# Recognizing a charged helical surface on an IPExxxVDY family protein

A surface that mixes opposite charges with nonpolar side chains poses an awkward chemical problem. A partner must cover the hydrocarbon while offering the nearby polar groups something in exchange for the water they lose. The site studied here, formed by helices and loops of an IPExxxVDY family protein from Flavobacterium, was such a surface, and its partner was a 69-residue minibinder. All structures and effects on binding were computed, and none was measured by experiment.

Target sequence: MLDEILQQGHLVLIEDYQFQDGNGSKDKFLIVLNRNDEFAYIIHTLTTSQNKLSLPSDNFGCLVTENIPYFFIQKNTALGENQFSFDKDTFIFFRNNVRKENLASFLKYDESNIVLKEKLPKQFLKRLLKCMLKSNFIDLNIEKELIKIKDQL

Starting binder sequence: SIIEGLIERVKGMSASAQIPAFNAVLDVVDDLKEANPENAPELPRQYRRVIDLRREAVAEAAREARARQ

The binder faced the site with its second and third helices. Each variant carried one edit and was compared with the reference, the best design up to that point. Edited positions always belong to the binder.

## Pro44 to Gln

Pro44, in helix 3, only grazed the target's Asp151. Per the model, changing it to Gln probably boosted affinity, and the variant became the reference. Gln44 packed against Asp151. In the binder's helix 2, Asp27 gained a salt bridge to the target's Lys130, while the binder's Asp30 and Tyr47 stopped packing on target Lys130 and Lys150, respectively. Longer reach may have helped, as may the removal of a proline from a helix.

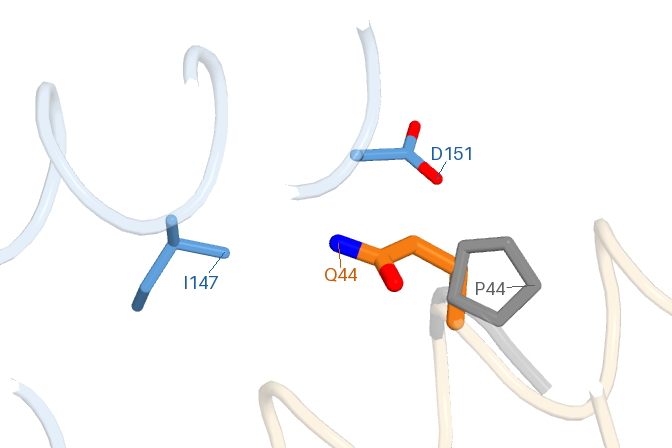
Pro44 to Gln near the target's Ile147 and Asp151, with the old side chain in gray, the new one in orange and target residues in blue. Each close-up shows one of several predicted models, with close polar atoms joined by dashes; some don't hold up in repeat predictions, and the text doesn't count them.

## Arg54 to Lys

Arg54, in helix 3, hydrogen-bonded to the target's backbone at Leu133, Lys134 and Ser135, and also to Asn136. It packed on Lys134 and formed a salt bridge with Glu143. When Lys was introduced, predicted binding held steady, and the reference stayed. Lys54 retained only the backbone bonds to Leu133 and Lys134, and the binder's Arg48 lost contact with target Ile147. A long, positive side chain reaching that backbone was apparently sufficient.

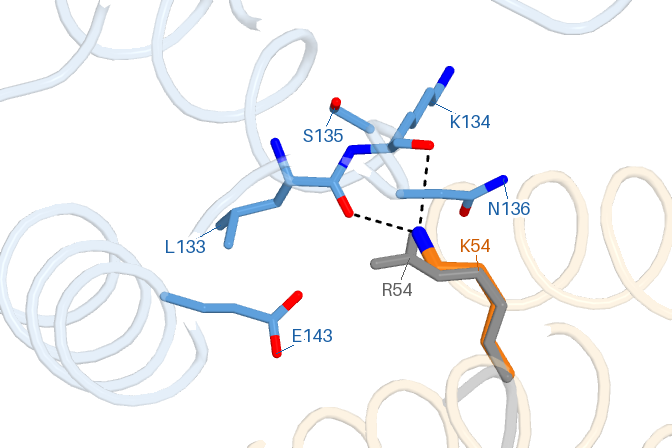
Arg54 to Lys beside the target's Leu133, Lys134, Ser135, Asn136 and Glu143.

## Pro20 to Ala

Pro20, in helix 2, rested against the target's loop residue Asn67. The binder with Ala here was predicted to underperform the reference and was set aside. Ala20 hardly reached Asn67. The proline ring probably supplied contact surface, or a local rigidity, that a methyl group could not.

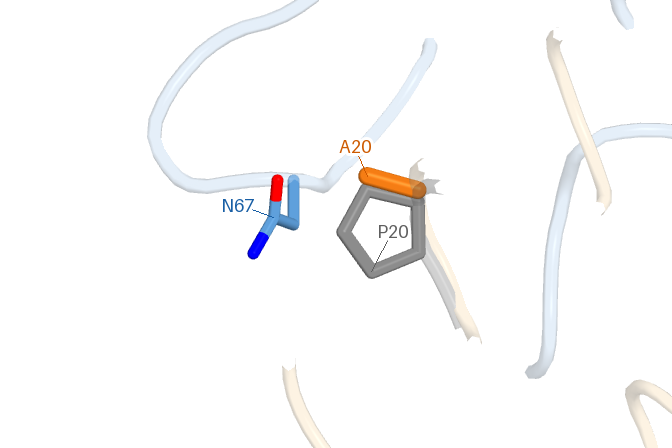
Pro20 to Ala beside the target's Asn67.

## Asn23 to Lys

Asn23, in helix 2, packed on the target's Lys134 and hydrogen-bonded to its backbone. What the edit to Lys produced was much weaker predicted binding, and it was dropped. The complex could not be modelled reliably, so no new contacts could be assigned. Lysine was plausibly too long for the original hydrogen bond, and it would have set a positive charge beside that of Lys134.

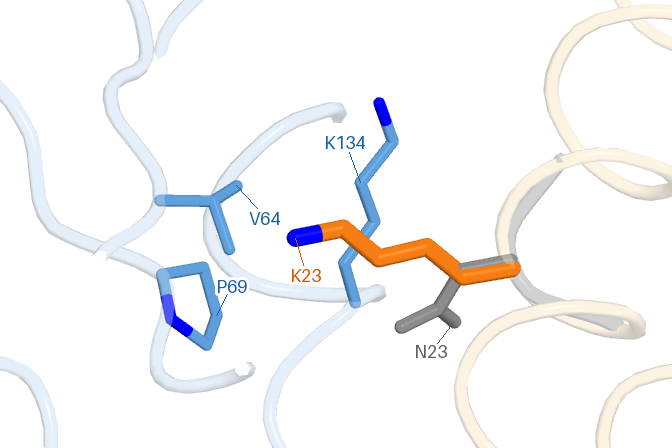
Asn23 to Lys, laid onto the earlier design's pose, with the target's Val64, Pro69 and Lys134.

## Arg54 to Asn

This edit returned to the arginine that linked the target's Leu133 to Asn136 stretch with Glu143. With Asn in its place, predicted binding moved sharply downward, and Arg54 stayed. No dependable pose emerged. Asparagine can donate hydrogen bonds but is short and neutral. Since Lys had been tolerated, the position seemed to require reach, positive charge or both.

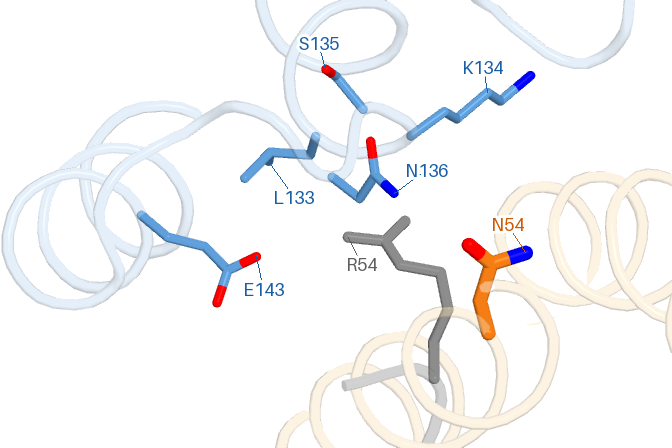
Arg54 to Asn with the target's Leu133, Lys134, Ser135, Asn136 and Glu143.

## Ala24 to Arg

Ala24, in helix 2, had no lasting contact with the target. Introduced into this binder, Arg improved predicted binding, and the variant, which still carried Gln44, became the reference. Arg24 made no persistent target contact either, although the binder's Tyr47 regained its packing on target Lys150. Any benefit was presumably indirect, and the contacts did not establish its cause.

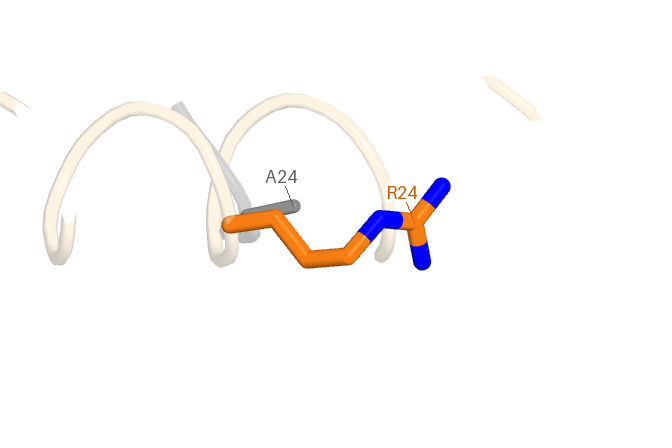
Ala24 to Arg, with no target residue close enough to be drawn.

## Ile51 to Val

Ile51, in helix 3, lay against the target's Glu143 and Ile147. According to the model, trimming it to Val probably left affinity unaltered, and Ile was retained. Val51 kept both contacts. The binder's Arg55 gained a hydrogen bond to the target backbone at Ile138, while Arg54 lost its bond to the backbone at Lys134. The smaller branched side chain seemed to cover this patch adequately.

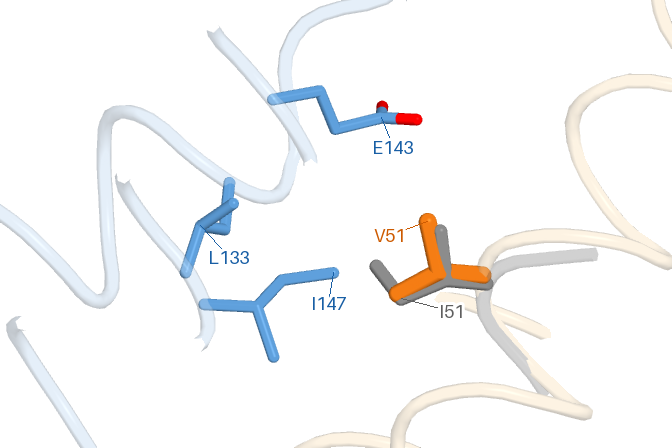
Ile51 to Val with the target's Leu133, Glu143 and Ile147.

## Arg49 to Glu

Arg49 sat in helix 3 without consistently touching the target. When Glu replaced it, computed binding stayed about level, and the reference was unchanged. Glu49 also remained clear of the target, which probably explained why even a charge reversal mattered so little.

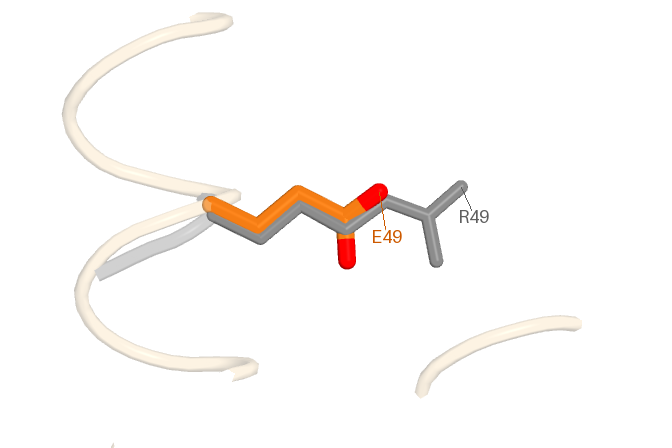
Arg49 to Glu, with no target residue near enough to appear.

## Arg55 to Gln

Arg55, in helix 3, packed on the target's Leu140 and formed a salt bridge with Glu143. The binder with Gln was predicted to fall far short of the reference and was discarded. Gln55 only brushed Leu140 and made no salt bridge, and the binder's Ile51 came away from Glu143. Arginine offers a hydrocarbon stem and a charged tip, and the shorter, neutral amide apparently replaced neither.

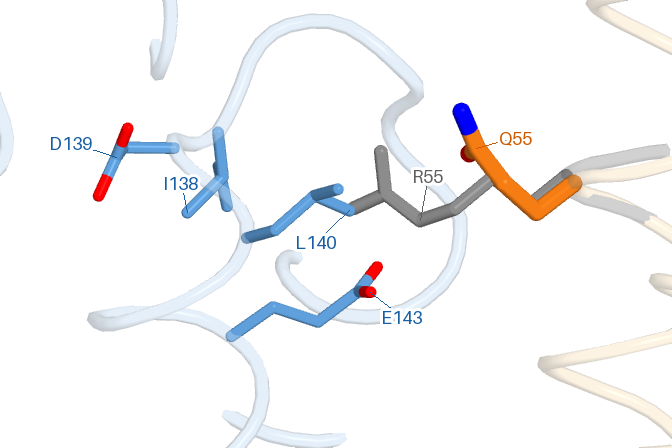
Arg55 to Gln with the target's Ile138, Asp139, Leu140 and Glu143.

## Val29 to Thr

Val29, in helix 2, had no regular partner on the target. The edit to Thr yielded essentially unaltered binding in the model and was not carried forward. Thr29 likewise made no stable contact, though the binder's Pro20 settled back against target Asn67. Threonine resembles valine in shape, and its hydroxyl seemed to cost little away from the interface.

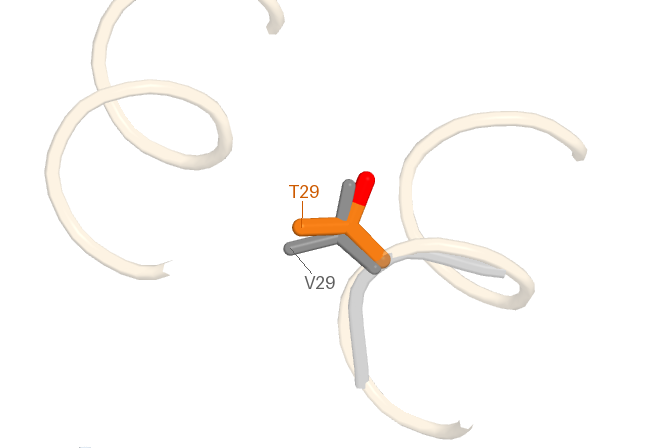
Val29 to Thr, with no target residue within drawing range.

## Arg55 to Tyr

Here an aromatic ring replaced the arginine that spanned the target's Leu140 and Glu143. Predicted binding turned steeply downward, and the reference stood. Tyr55 still packed on Leu140, but the salt bridge was gone. The binder's Ile51 also lost contact with Glu143, and Arg54 lost its bond to the target's Lys134 backbone. Covering Leu140 did not appear to compensate for the missing charge.

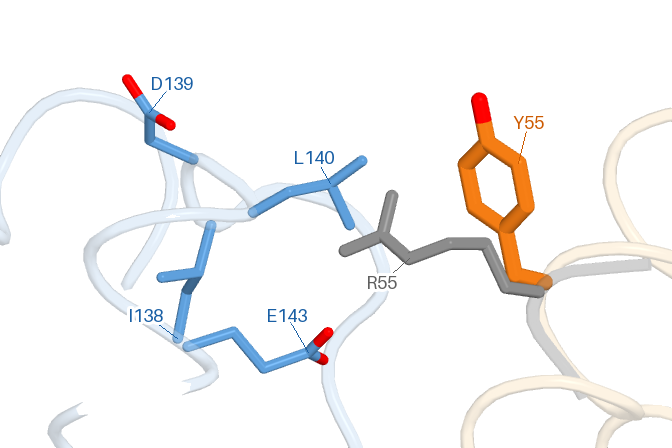
Arg55 to Tyr with the target's Ile138, Asp139, Leu140 and Glu143.

## Asn23 to Asp

This edit exchanged the amide that bonded to the target's Lys134 backbone for a carboxylate of nearly the same shape. In this binder, Asp severely impaired predicted binding and was rejected. The model found no trustworthy arrangement for the complex. An acid might seem suited to a neighboring lysine, but if Asn23 donated its hydrogen bond to a backbone carbonyl, Asp would have faced that oxygen with nothing to donate.

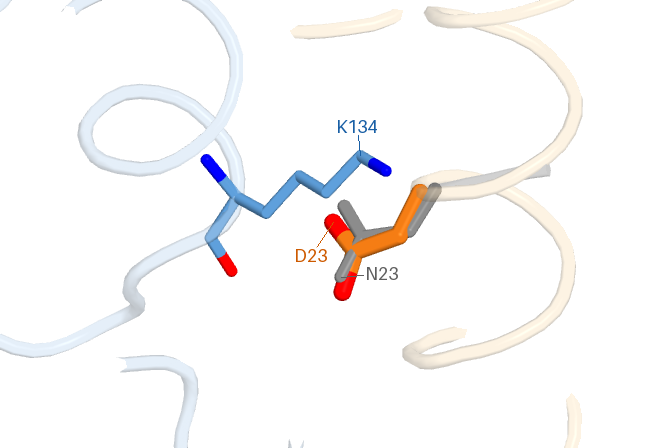
Asn23 to Asp, laid onto the earlier design's pose, beside the target's Lys134.

## Leu26 to Arg

Leu26, in helix 2, made only glancing contact with the target's Leu133. Per the model, Arg probably lowered affinity greatly, so Leu remained. The variant had no reliable pose, and so light a contact did not explain so large a loss. A bulky cation may have been unwelcome near the target's Leu133 and Lys134, or may have disturbed the packing of the binder's own helices.

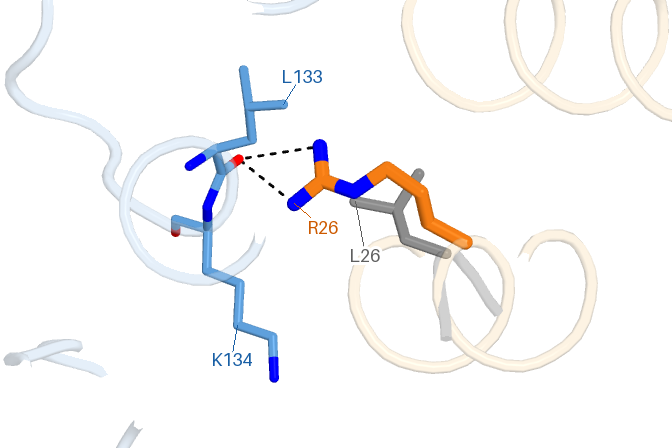
Leu26 to Arg near the target's Leu133 and Lys134.

## Tyr47 to Trp

Tyr47, in helix 3, lay across the target's Leu133, Ile147 and Lys150. When Trp was introduced, predicted binding declined markedly, and Tyr was kept. Trp47 touched the same residues, and the binder's Pro20 met target Asn67, but the binder's Ile51 lost its packing on both Glu143 and Ile147. The larger ring may have propped the next helical turn away from the target.

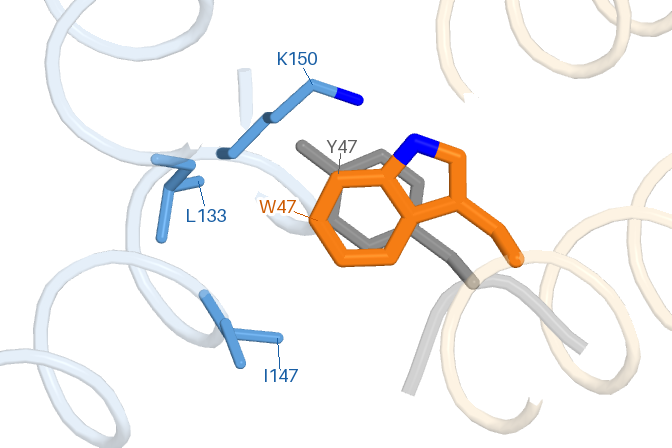
Tyr47 to Trp against the target's Leu133, Ile147 and Lys150.

## Val58 to Tyr

Val58, farther along helix 3, packed on the target's Asn136. The binder with Tyr roughly matched the reference in predicted binding and did not replace it. Tyr58 reached the target's Phe137 as well as Asn136. The binder's Ile51 shifted from target Glu143 to Leu133, Arg55 gained a bond to the Ile138 backbone, and Arg54 lost its bond to the Lys134 backbone. There was evidently room for a ring, with gains and losses perhaps cancelling.

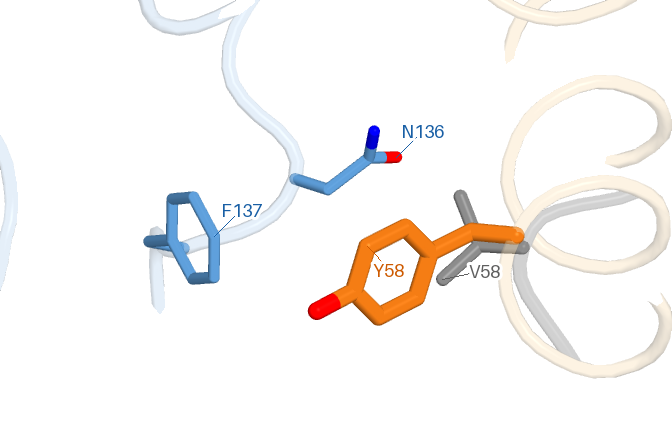
Val58 to Tyr beside the target's Asn136 and Phe137.

## Asn23 to Ala

This edit reduced the side chain bonded to the target's Lys134 backbone to a methyl group. The computed result was far weaker binding, and Asn23 stayed. Ala23 still packed on Lys134, without the hydrogen bond. Nearby contacts rearranged: among other changes, the binder's Asp27 lost its salt bridge to target Lys130 and Arg54 its bond to the Leu133 backbone. Taken with Lys and Asp, this suggested a need for a short, neutral hydrogen-bond donor.

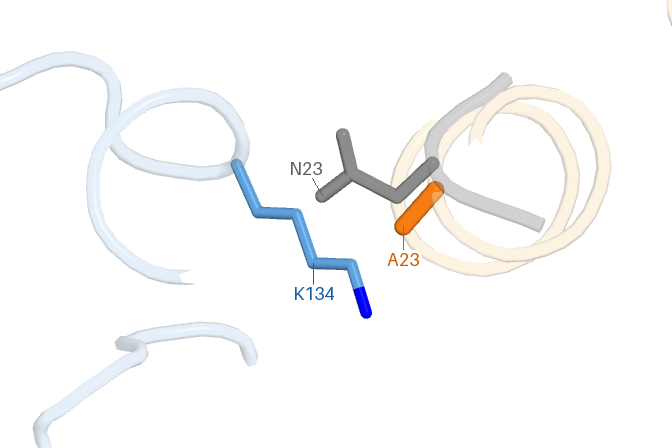
Asn23 to Ala beside the target's Lys134.

## Asp27 to Phe

Asp27, in helix 2, packed on the target's Lys130 and formed salt bridges with both Lys130 and Lys134. With Phe there, predicted binding went steeply down, and the edit was not kept. No credible pose was obtained. The likely cause was that a bulky neutral ring left both lysines without their shared countercharge.

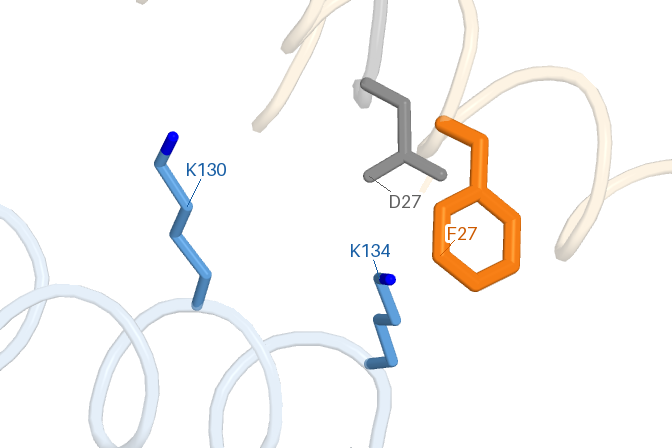
Asp27 to Phe with the target's Lys130 and Lys134.

## Lys33 to Phe

Lys33, in helix 2, formed a salt bridge with the target's Asp151 while lying close to the like charge of Lys150. Placed in this binder, Phe greatly impaired predicted binding, and Lys was retained. Phe33 merely packed on Asp151, and the binder's Asp30 now lay near that same acid. Despite some new packing elsewhere, the binder's Asn23 lost its backbone bond to target Lys134, and Asp27 its bridge to Lys130. The attraction to Asp151 had apparently outweighed any repulsion from Lys150.

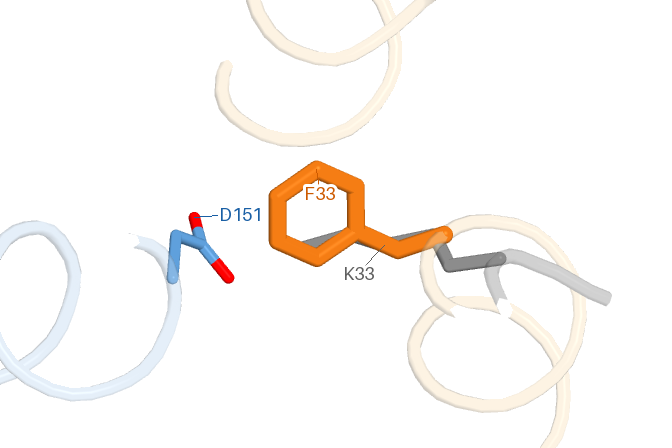
Lys33 to Phe beside the target's Asp151.

## Arg55 to Leu

This edit put pure hydrocarbon in place of the arginine touching the target's Leu140 and Glu143. The model indicated that Leu probably lowered affinity by a wide margin, and the reference was kept. Leu55 packed on Leu140, but the salt bridge disappeared, as did the contact between the binder's Ile51 and Glu143. Gln, Tyr and Leu differed widely in shape and polarity yet were all neutral, which pointed to charge as the common deficit.

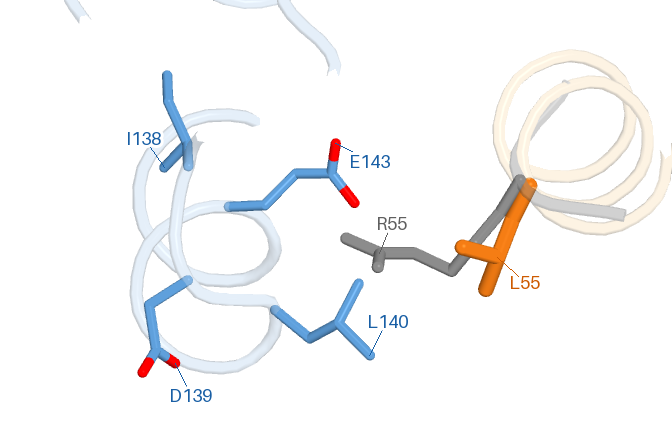
Arg55 to Leu with the target's Ile138, Asp139, Leu140 and Glu143.

## The final design and what the target wants

The best design overall carried Pro44 to Gln and Ala24 to Arg. It was predicted to bind better than the starting design, and its interface was modelled with confidence.

Final binder sequence: SIIEGLIERVKGMSASAQIPAFNRVLDVVDDLKEANPENAPELQRQYRRVIDLRREAVAEAAREARARQ

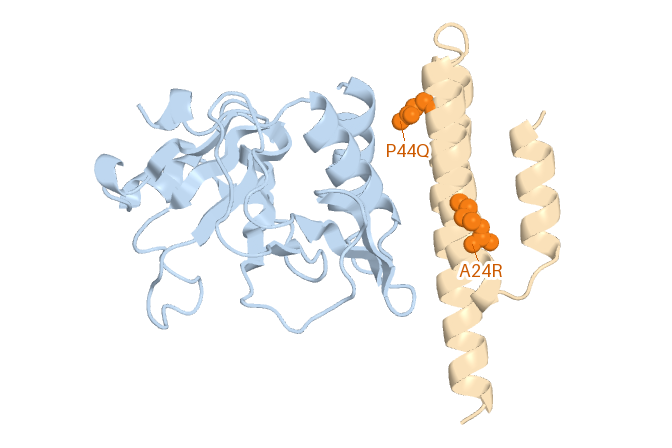
The whole final complex, with the target in pale blue, the binder in pale orange and the side chains that differ from the start as orange spheres.

The predictions favored well-placed polar groups around a modest nonpolar patch. On the binder's helix 2, they favored Asn23 against the target's Lys134 backbone, an acid at 27 between target Lys130 and Lys134, and a positive side chain at 33 for target Asp151. The binder's Asp30 also paired with target Lys150, though it was never varied. On helix 3, they favored long cations: Arg or Lys at 54 for the target backbone around Leu133 and Lys134, and Arg at 55 for target Leu140 and Glu143.

For packing, the model preferred Tyr at binder position 47 and Ile or Val at 51, both against the target's Ile147, along with Pro20, Leu26 and Gln44. Arg24 was favored for no clear reason, while positions 29, 49 and 58 tolerated the substitutions tried. The changes to avoid, by these predictions, were neutral replacements at 27, 33, 54 or 55, loss of the amide at 23, Ala at 20, Arg at 26 and a larger ring at 47.